Side-chain replacements in a minibinder against a nuclear transport factor 2 family protein

The binder covered a methionine-rich surface of a nuclear transport factor 2 family protein from a Planococcus species, a surface formed by a helix, several strands and their loops. All structures were models, and binding effects were computed from them rather than measured.

Target sequence: MAIMKTRDFFEQVNQAFLDNDTSFIKENVTEDVVWTMAGEGVIRGKTAFVEFMEKMGMGDDRDGTLTIDNIITEGPQTAVIGKMTGTMEGTMKTYLYCDIYLLDEQQNGKIKELTSFVTEMKE

Starting binder, 84 residues: SKKRRASKAKLAALAEIAEGIAEENPGVNSEKEVRDGIIVYIREKLKLPEFFALNPVKVLEDYYEEDPNITLRELIEEIREDVQ

Folding the sequences together gives this model.
Amino acid sequence: MAIMKTRDFFEQVNQAFLDNDTSFIKENVTEDVVWTMAGEGVIRGKTAFVEFMEKMGMGDDRDGTLTIDNIITEGPQTAVIGKMTGTMEGTMKTYLYCDIYLLDEQQNGKIKELTSFVTEMKE
Amino acid sequence: SKKRRASKAKLAALAEIAEGIAEENPGVNSEKEVRDGIIVYIREKLKLPEFFALNPVKVLEDYYEEDPNITLRELIEEIREDVQ
């Protein structure tokens, strides 16, 4: 039986990334989670995932956004598609993202895999 | 107003990036040059999407606001002091 997560769960995950809420991430990923930055690097394990958020995640004084435009679910996989923004040199930069989650049904739907695709919106 | 500070983990990461820039680019000191170096380091050395430069660059801006003529080596020293 497939575990279904709602839009609210993925909004909570995005809010945890925005807030750098490592406690939420610790509760919702498996010990062996893998975070793949498609075409770039790979982060393996809960400890490394949390350390990455601590070192490279968003800061509390950011005015960036992380919004969801669409969610597509097939079986245990969910693609969350949206936009992220941030300001650099007084200029707002916008990125399109697609985050693909694989949930672990045996661990109450904890995130087992996350694959992120990101591209800058130019113009 | 209250002082805004990056976490010690984020400061330590910025110091590592700044050291990498300094090692490969001995003449780099200006805010623009260091900022561009951060973006390159994140993309090429860390193999991460460029948007991960947004936070380190914001933190960098705070240091240059306090001392616009700081050299890269002085910047690294200041960050390391703030980590402790």

Each variant was built on and compared with the incumbent, the best design so far. Replaced positions belong to the binder.

1. The replacements were A to N at position 9, R to L at 35, K to L at 47 and P to A at 49. The original residues touched target E54, M88/E89, E40/G41 and M37/V118, respectively. Computed binding fell sharply. No reliable placement emerged, perhaps partly because leucine could not keep the R35 salt bridge to target E89.

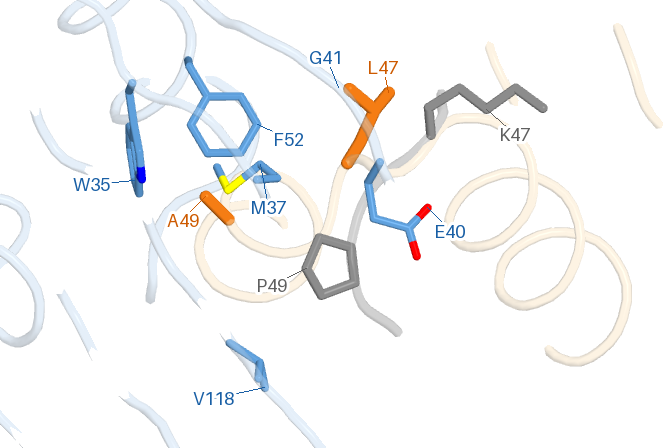
K47L and P49A on the earlier pose near target M37, E40 and V118, with old side chains gray, new ones orange and target residues blue. Throughout, dashed lines are the polar contacts of just the one model drawn; some don't hold up in repeat predictions, and the text doesn't count them.

2. This variant carried A to Y at position 9, F to W at 52 and N to W at 55. A9 lay against target E54, F52 against target M37 and F52, and N55 grazed a target loop. The modelled interface deteriorated severely. Its arrangement became uncertain, possibly through crowding by the larger rings.

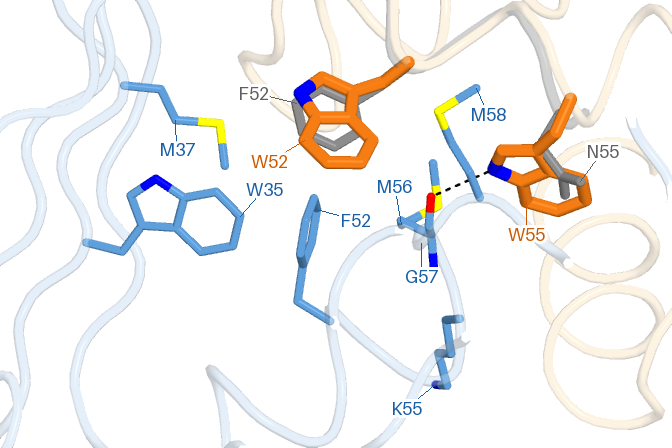
F52W and N55W near target M37, F52 and G57.

3. A to K at position 9 accompanied R to K at 35, I to L at 42 and L to D at 54. These sites touched target E54, M88/E89, M56 and G86/M88, respectively. Computed binding dropped steeply, leaving no dependable model. Aspartate probably suited the nonpolar contact at 54 poorly.

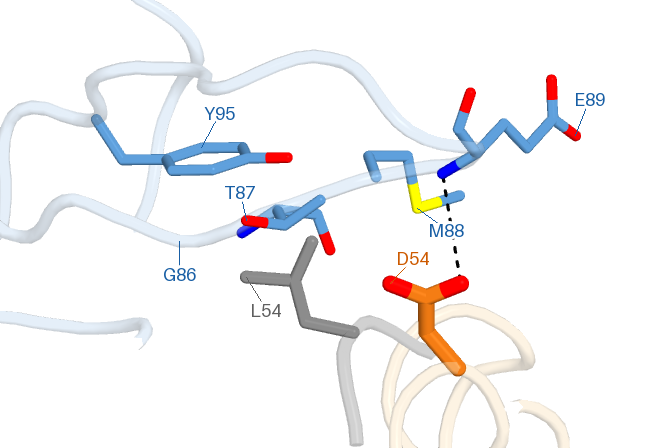
L54D near target G86 and M88.

4. The replacements were L to Y at position 46, K to R at 47, E to P at 50 and N to D at 55. L46 touched target M56, K47 met target E40/G41, E50 neighboured target E120, and N55 made little contact. Computed binding went far down, and the binder could not be placed securely. Proline may have disturbed helix 3.

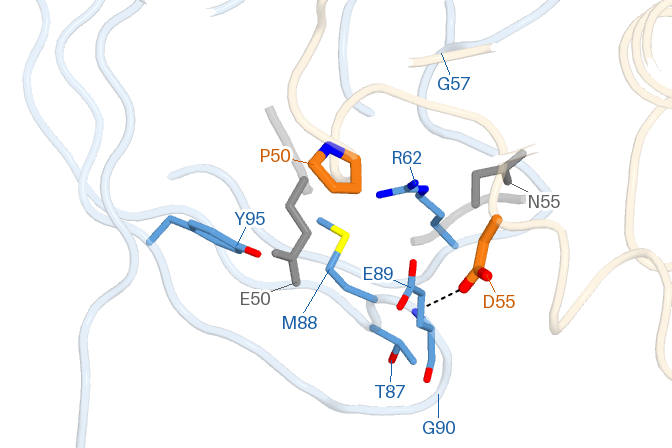
N55D and E50P near target G57, R62 and Y95.

5. K to Y at position 10 came with E to I at 50, N to H at 55 and V to S at 59. K10 hydrogen-bonded to the target E54 backbone, while the others made little close contact. The modelled interface became much worse and poorly defined, plausibly reflecting loss of the lysine amino group.

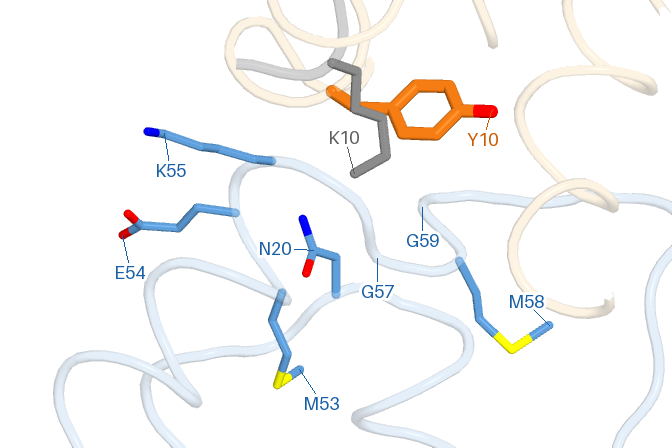
K10Y near target E54, K55 and G57.

6. This variant combined A to Q at position 13, L to I at 54 and K to E at 58, which touched target K55, G86/M88 and R62, respectively. A large fall in computed binding followed. No trustworthy complex was available to explain it.

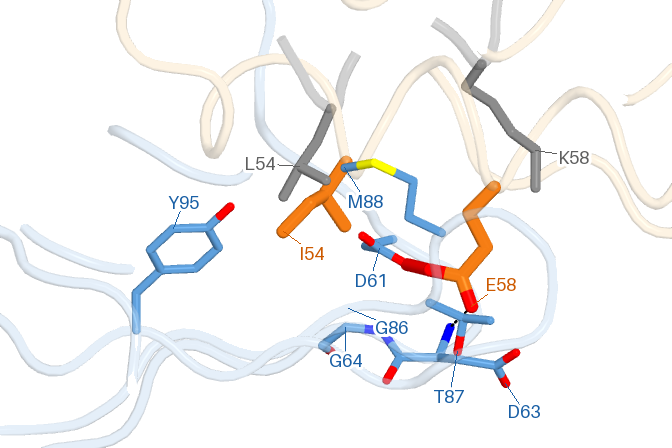
L54I and K58E near target D61, G86 and M88.

7. The replacements were K to R at position 10, F to W at 51 and N to D at the peripheral position 55. K10 met the end of the target helix, and F51 rested on target M84, Y95 and V118. The modelled interface deteriorated greatly. Placement was unresolved, perhaps because tryptophan overfilled the site.

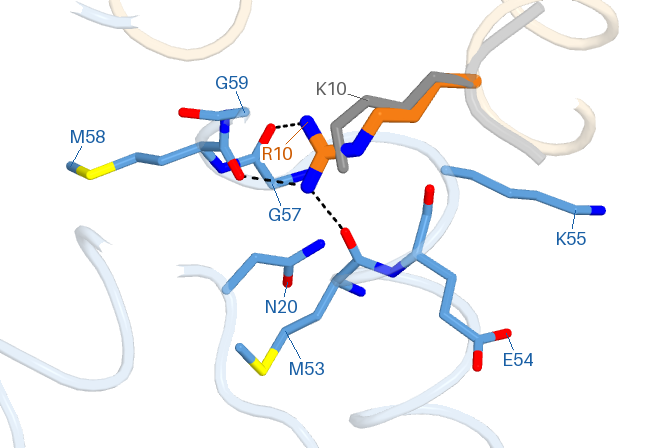
K10R near target E54, K55 and G57.

8. K to R at position 47 joined E to Y at 50 and E to Q at 61. K47 contacted target E40/G41, E50 lay near the like-charged target E120, and E61 brushed target E89. Computed binding declined heavily. Without a credible docked structure, the cause remained unclear.

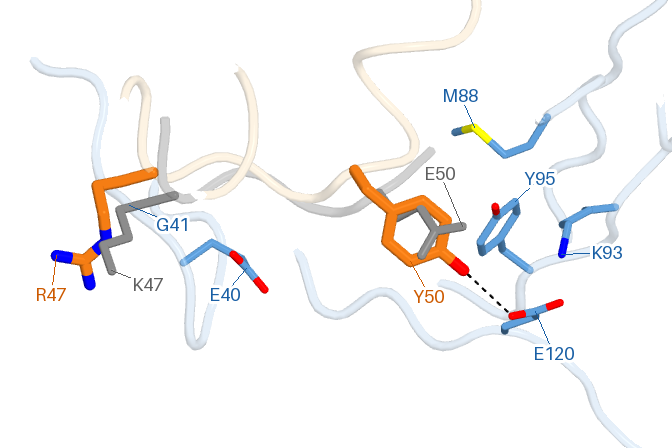
E50Y and K47R near target E40, Y95 and E120.

9. This variant carried N to D at position 25, K to R at 47, L to V at 48 and F to V at 51. N25 lacked steady contact, K47 met target E40/G41, L48 touched target M37/F52, and F51 touched target M84/Y95/V118. Computed binding went up, and the variant became the incumbent. R47 added a hydrogen bond to the target E40 backbone, both valines kept their predecessors' partners, and binder I17 and F52 reached target M56 and W35, respectively. Smaller side chains may have allowed closer seating. R47 had also appeared in variants 4 and 8, so it was no guarantee of improvement.

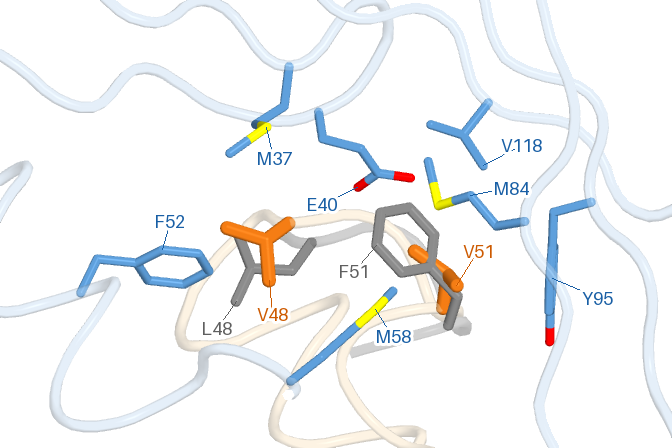
F51V and L48V near target M37, F52, M84, Y95 and V118.

10. The replacements were A to P at position 9, K to R at 58 and E to K at 61. A9 touched target E54, K58 skimmed target R62, and E61 now hydrogen-bonded to the target E89 backbone. The modelled interface improved, and all three were carried forward. P9 touched target E54 and K55, and binder K10 regained its bond to the target E54 backbone. R58 only grazed target D61 and K61 had no steady partner, although added positive charge may have suited these acidic loops.

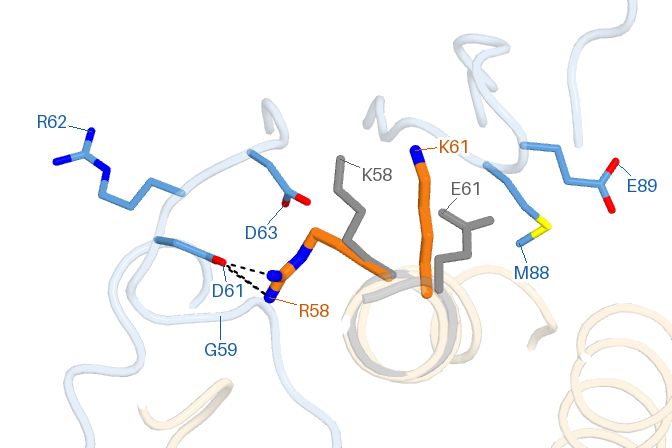
K58R and E61K near target D61, R62 and E89.

11. K to T at position 10 accompanied A to Y at 13, V to Y at 48 and V to F at 51. K10 bonded to the target backbone at E54 and M58, A13 touched target K55, and the valines occupied the hydrophobic patch. Computed binding plunged, and no convincing pose remained. Threonine was probably too short and the rings collectively too bulky.

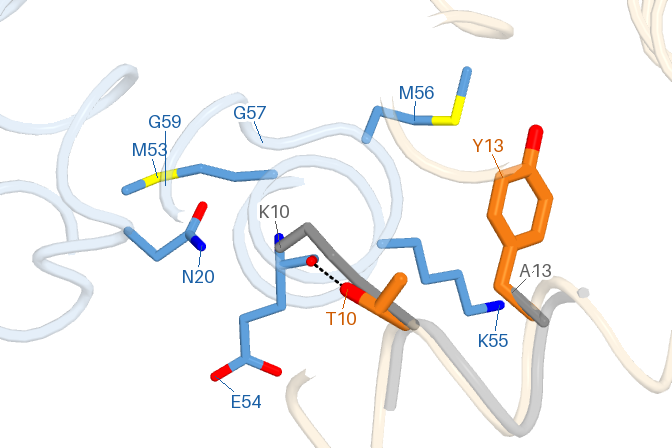
K10T and A13Y near target E54, K55 and M56.

12. Four starting residues returned: P to A at position 9, R to K at 47, V to F at 51 and R to K at 58. P9 touched target E54/K55, R47 now salt-bridged target E40, V51 met target M84/Y95/V118, and R58 grazed target D61. Computed binding went down. K47 kept only the backbone bond to target G41, A9 lost target K55, and F51 exchanged target V118 for M58. Arginine apparently engaged the target loop more fully than lysine.

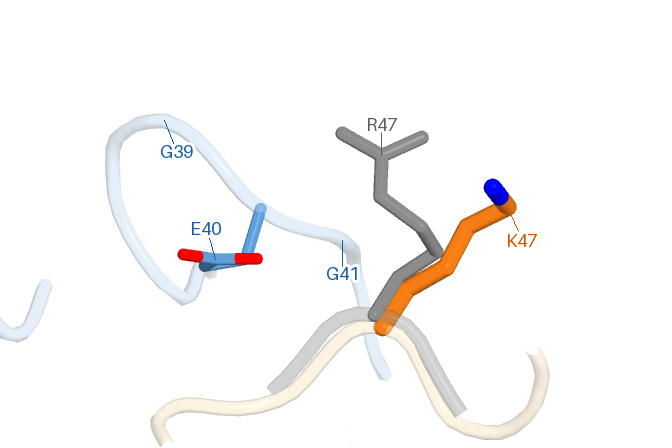
R47K near target G39, E40 and G41.

13. The replacements were R to E at position 35, L to F at 54 and N to E at the noncontacting position 69. R35 salt-bridged target E89, and L54 lay on target G86, M88 and Y95. The modelled interface deteriorated. F54 kept those partners, but E35 scarcely reached target E89, suggesting a cost of charge reversal.

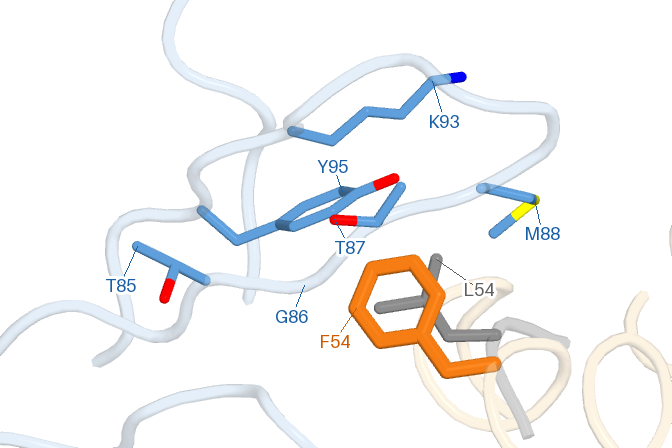
L54F near target G86, M88 and Y95.

14. This variant combined P to L at position 9, K to Q at 10, R to Q at 35 and E to K at 50. P9 and K10 held the end of the target helix, R35 paired with target E89, and E50 neighboured target E120. Computed binding fell substantially. K50 formed a salt bridge with target E120, but the lost K10 hydrogen bonds and R35 salt bridge probably mattered more.

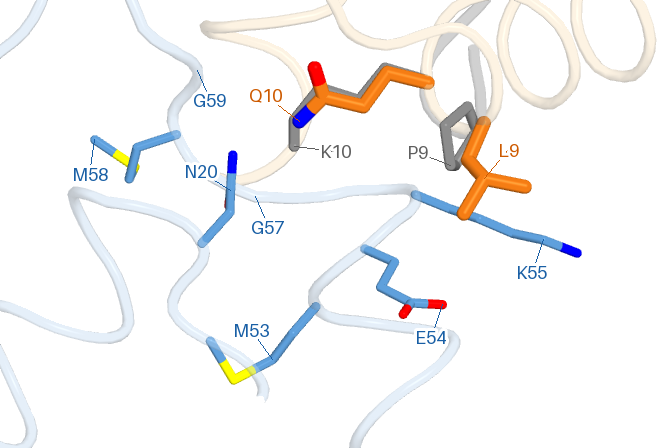
K10Q and P9L near target E54, K55 and M58.

15. L to F at position 54 came with E to A at 77 and V to I at 83. Only L54 had steady partners, target G86, M88 and Y95. The modelled interface worsened drastically. The binder shifted, bringing F54 against target M56 and separating binder F52 from target W35 and F52. Since phenylalanine had stayed in place in variant 13, its bulk alone did not explain this.

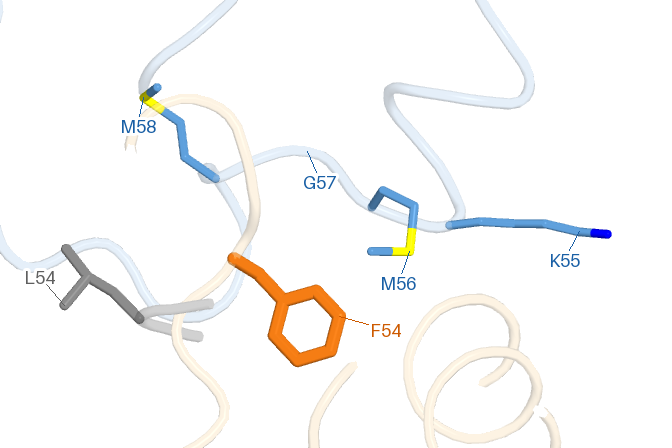
L54F near target M56 and G57, with the old binder laid onto the new pose.

16. The replacements were K to Q at position 10, I to L at 39 and L to W at 46. K10 bonded to the target E54 and M58 backbone, I39 brushed target M88, and L46 touched target M56. Computed binding decreased steeply. L39 and W46 packed against the target, but Q10 bonded only to target G57, and binder I17 lost target M56. Helix 1 was probably less well anchored.

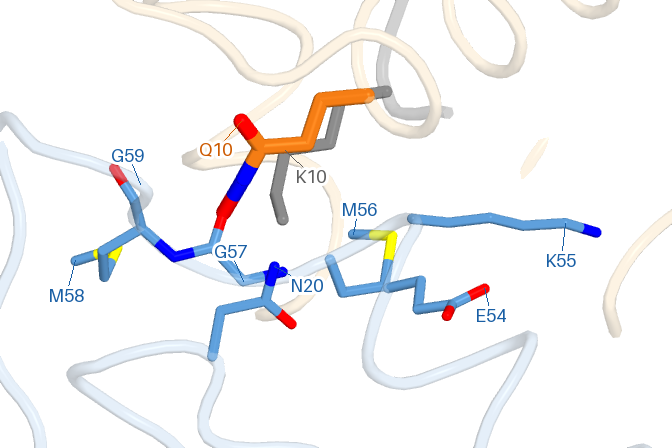
K10Q near target E54, K55, G57 and M58.

17. A to G at position 13 joined R to Q at 47 and V to I at 51. A13 touched target K55, R47 gripped target G39–G41, and V51 met target M84/Y95/V118. The modelled interface suffered badly. G13 hardly reached target K55, I51 lost target V118, and Q47 retained only the backbone bond to target G41. Losing arginine's charge and hydrogen bonds likely contributed.

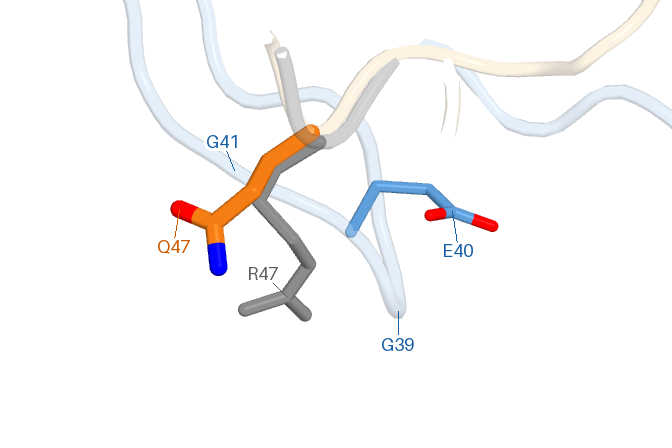
R47Q near target G39, E40 and G41.

18. This variant carried P to K at position 9, K to E at 45, R to K at 47 and V to F at 51. P9 touched target E54/K55, K45 had no steady partner, R47 held target G39–G41, and V51 sat on the hydrophobic patch. Computed binding went down sharply. New salt bridges linked K9 to target E54 and binder R43 to target E40, but apparently could not offset the lost R47 contacts and the lost K10 bond to target E54.

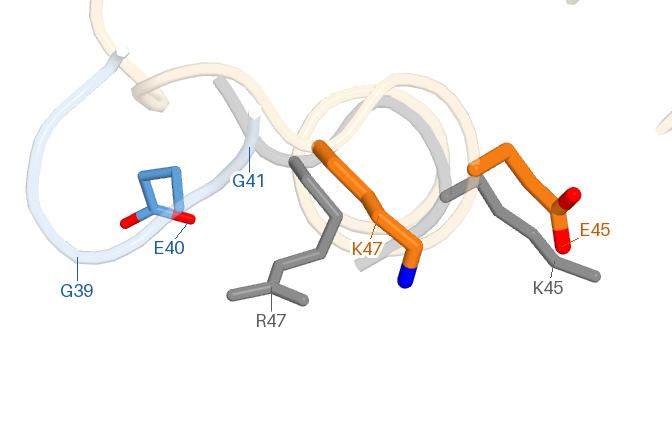
R47K and K45E near target G39, E40 and G41.

Variant 10 was best overall, with a confidently modelled interface and far better computed binding than the start. It retained D25, R47, V48 and V51 from variant 9 and added P9, R58 and K61.

Final binder: SKKRRASKPKLAALAEIAEGIAEEDPGVNSEKEVRDGIIVYIREKLRVPEVFALNPVRVLKDYYEEDPNITLRELIEEIREDVQ

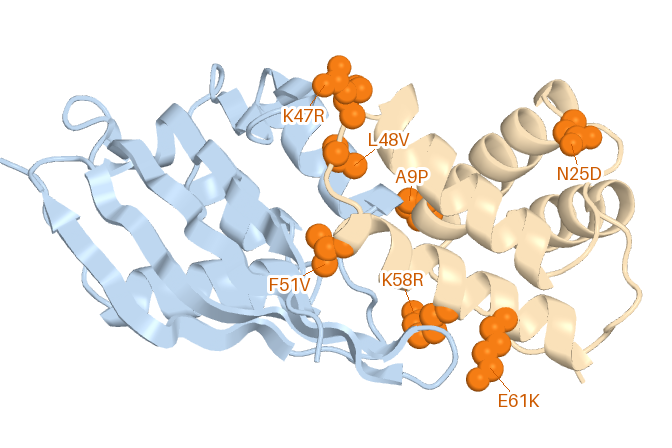
The final complex, with the target pale blue, the binder pale orange and side chains differing from the start as orange spheres.

No replacement was tested alone, so individual preferences remained inferences. The predictions favored a nonpolar centre: binder V48, P49, V51 and F52 over target W35, M37, F52, M84, Y95 and V118, with binder L54 and V57 on target M88 and binder I17, I42 and L46 on target M56. Around it they favored compact P9 and A13 against the target helix, lysine at 10 for the backbone at that helix's end, arginine at 35 for target E89, and arginine at 47 for the target G39–G41 loop. They argued against enlarging the side chains at 48, 51 and 52, replacing L54, or giving up these basic anchors for salt bridges elsewhere.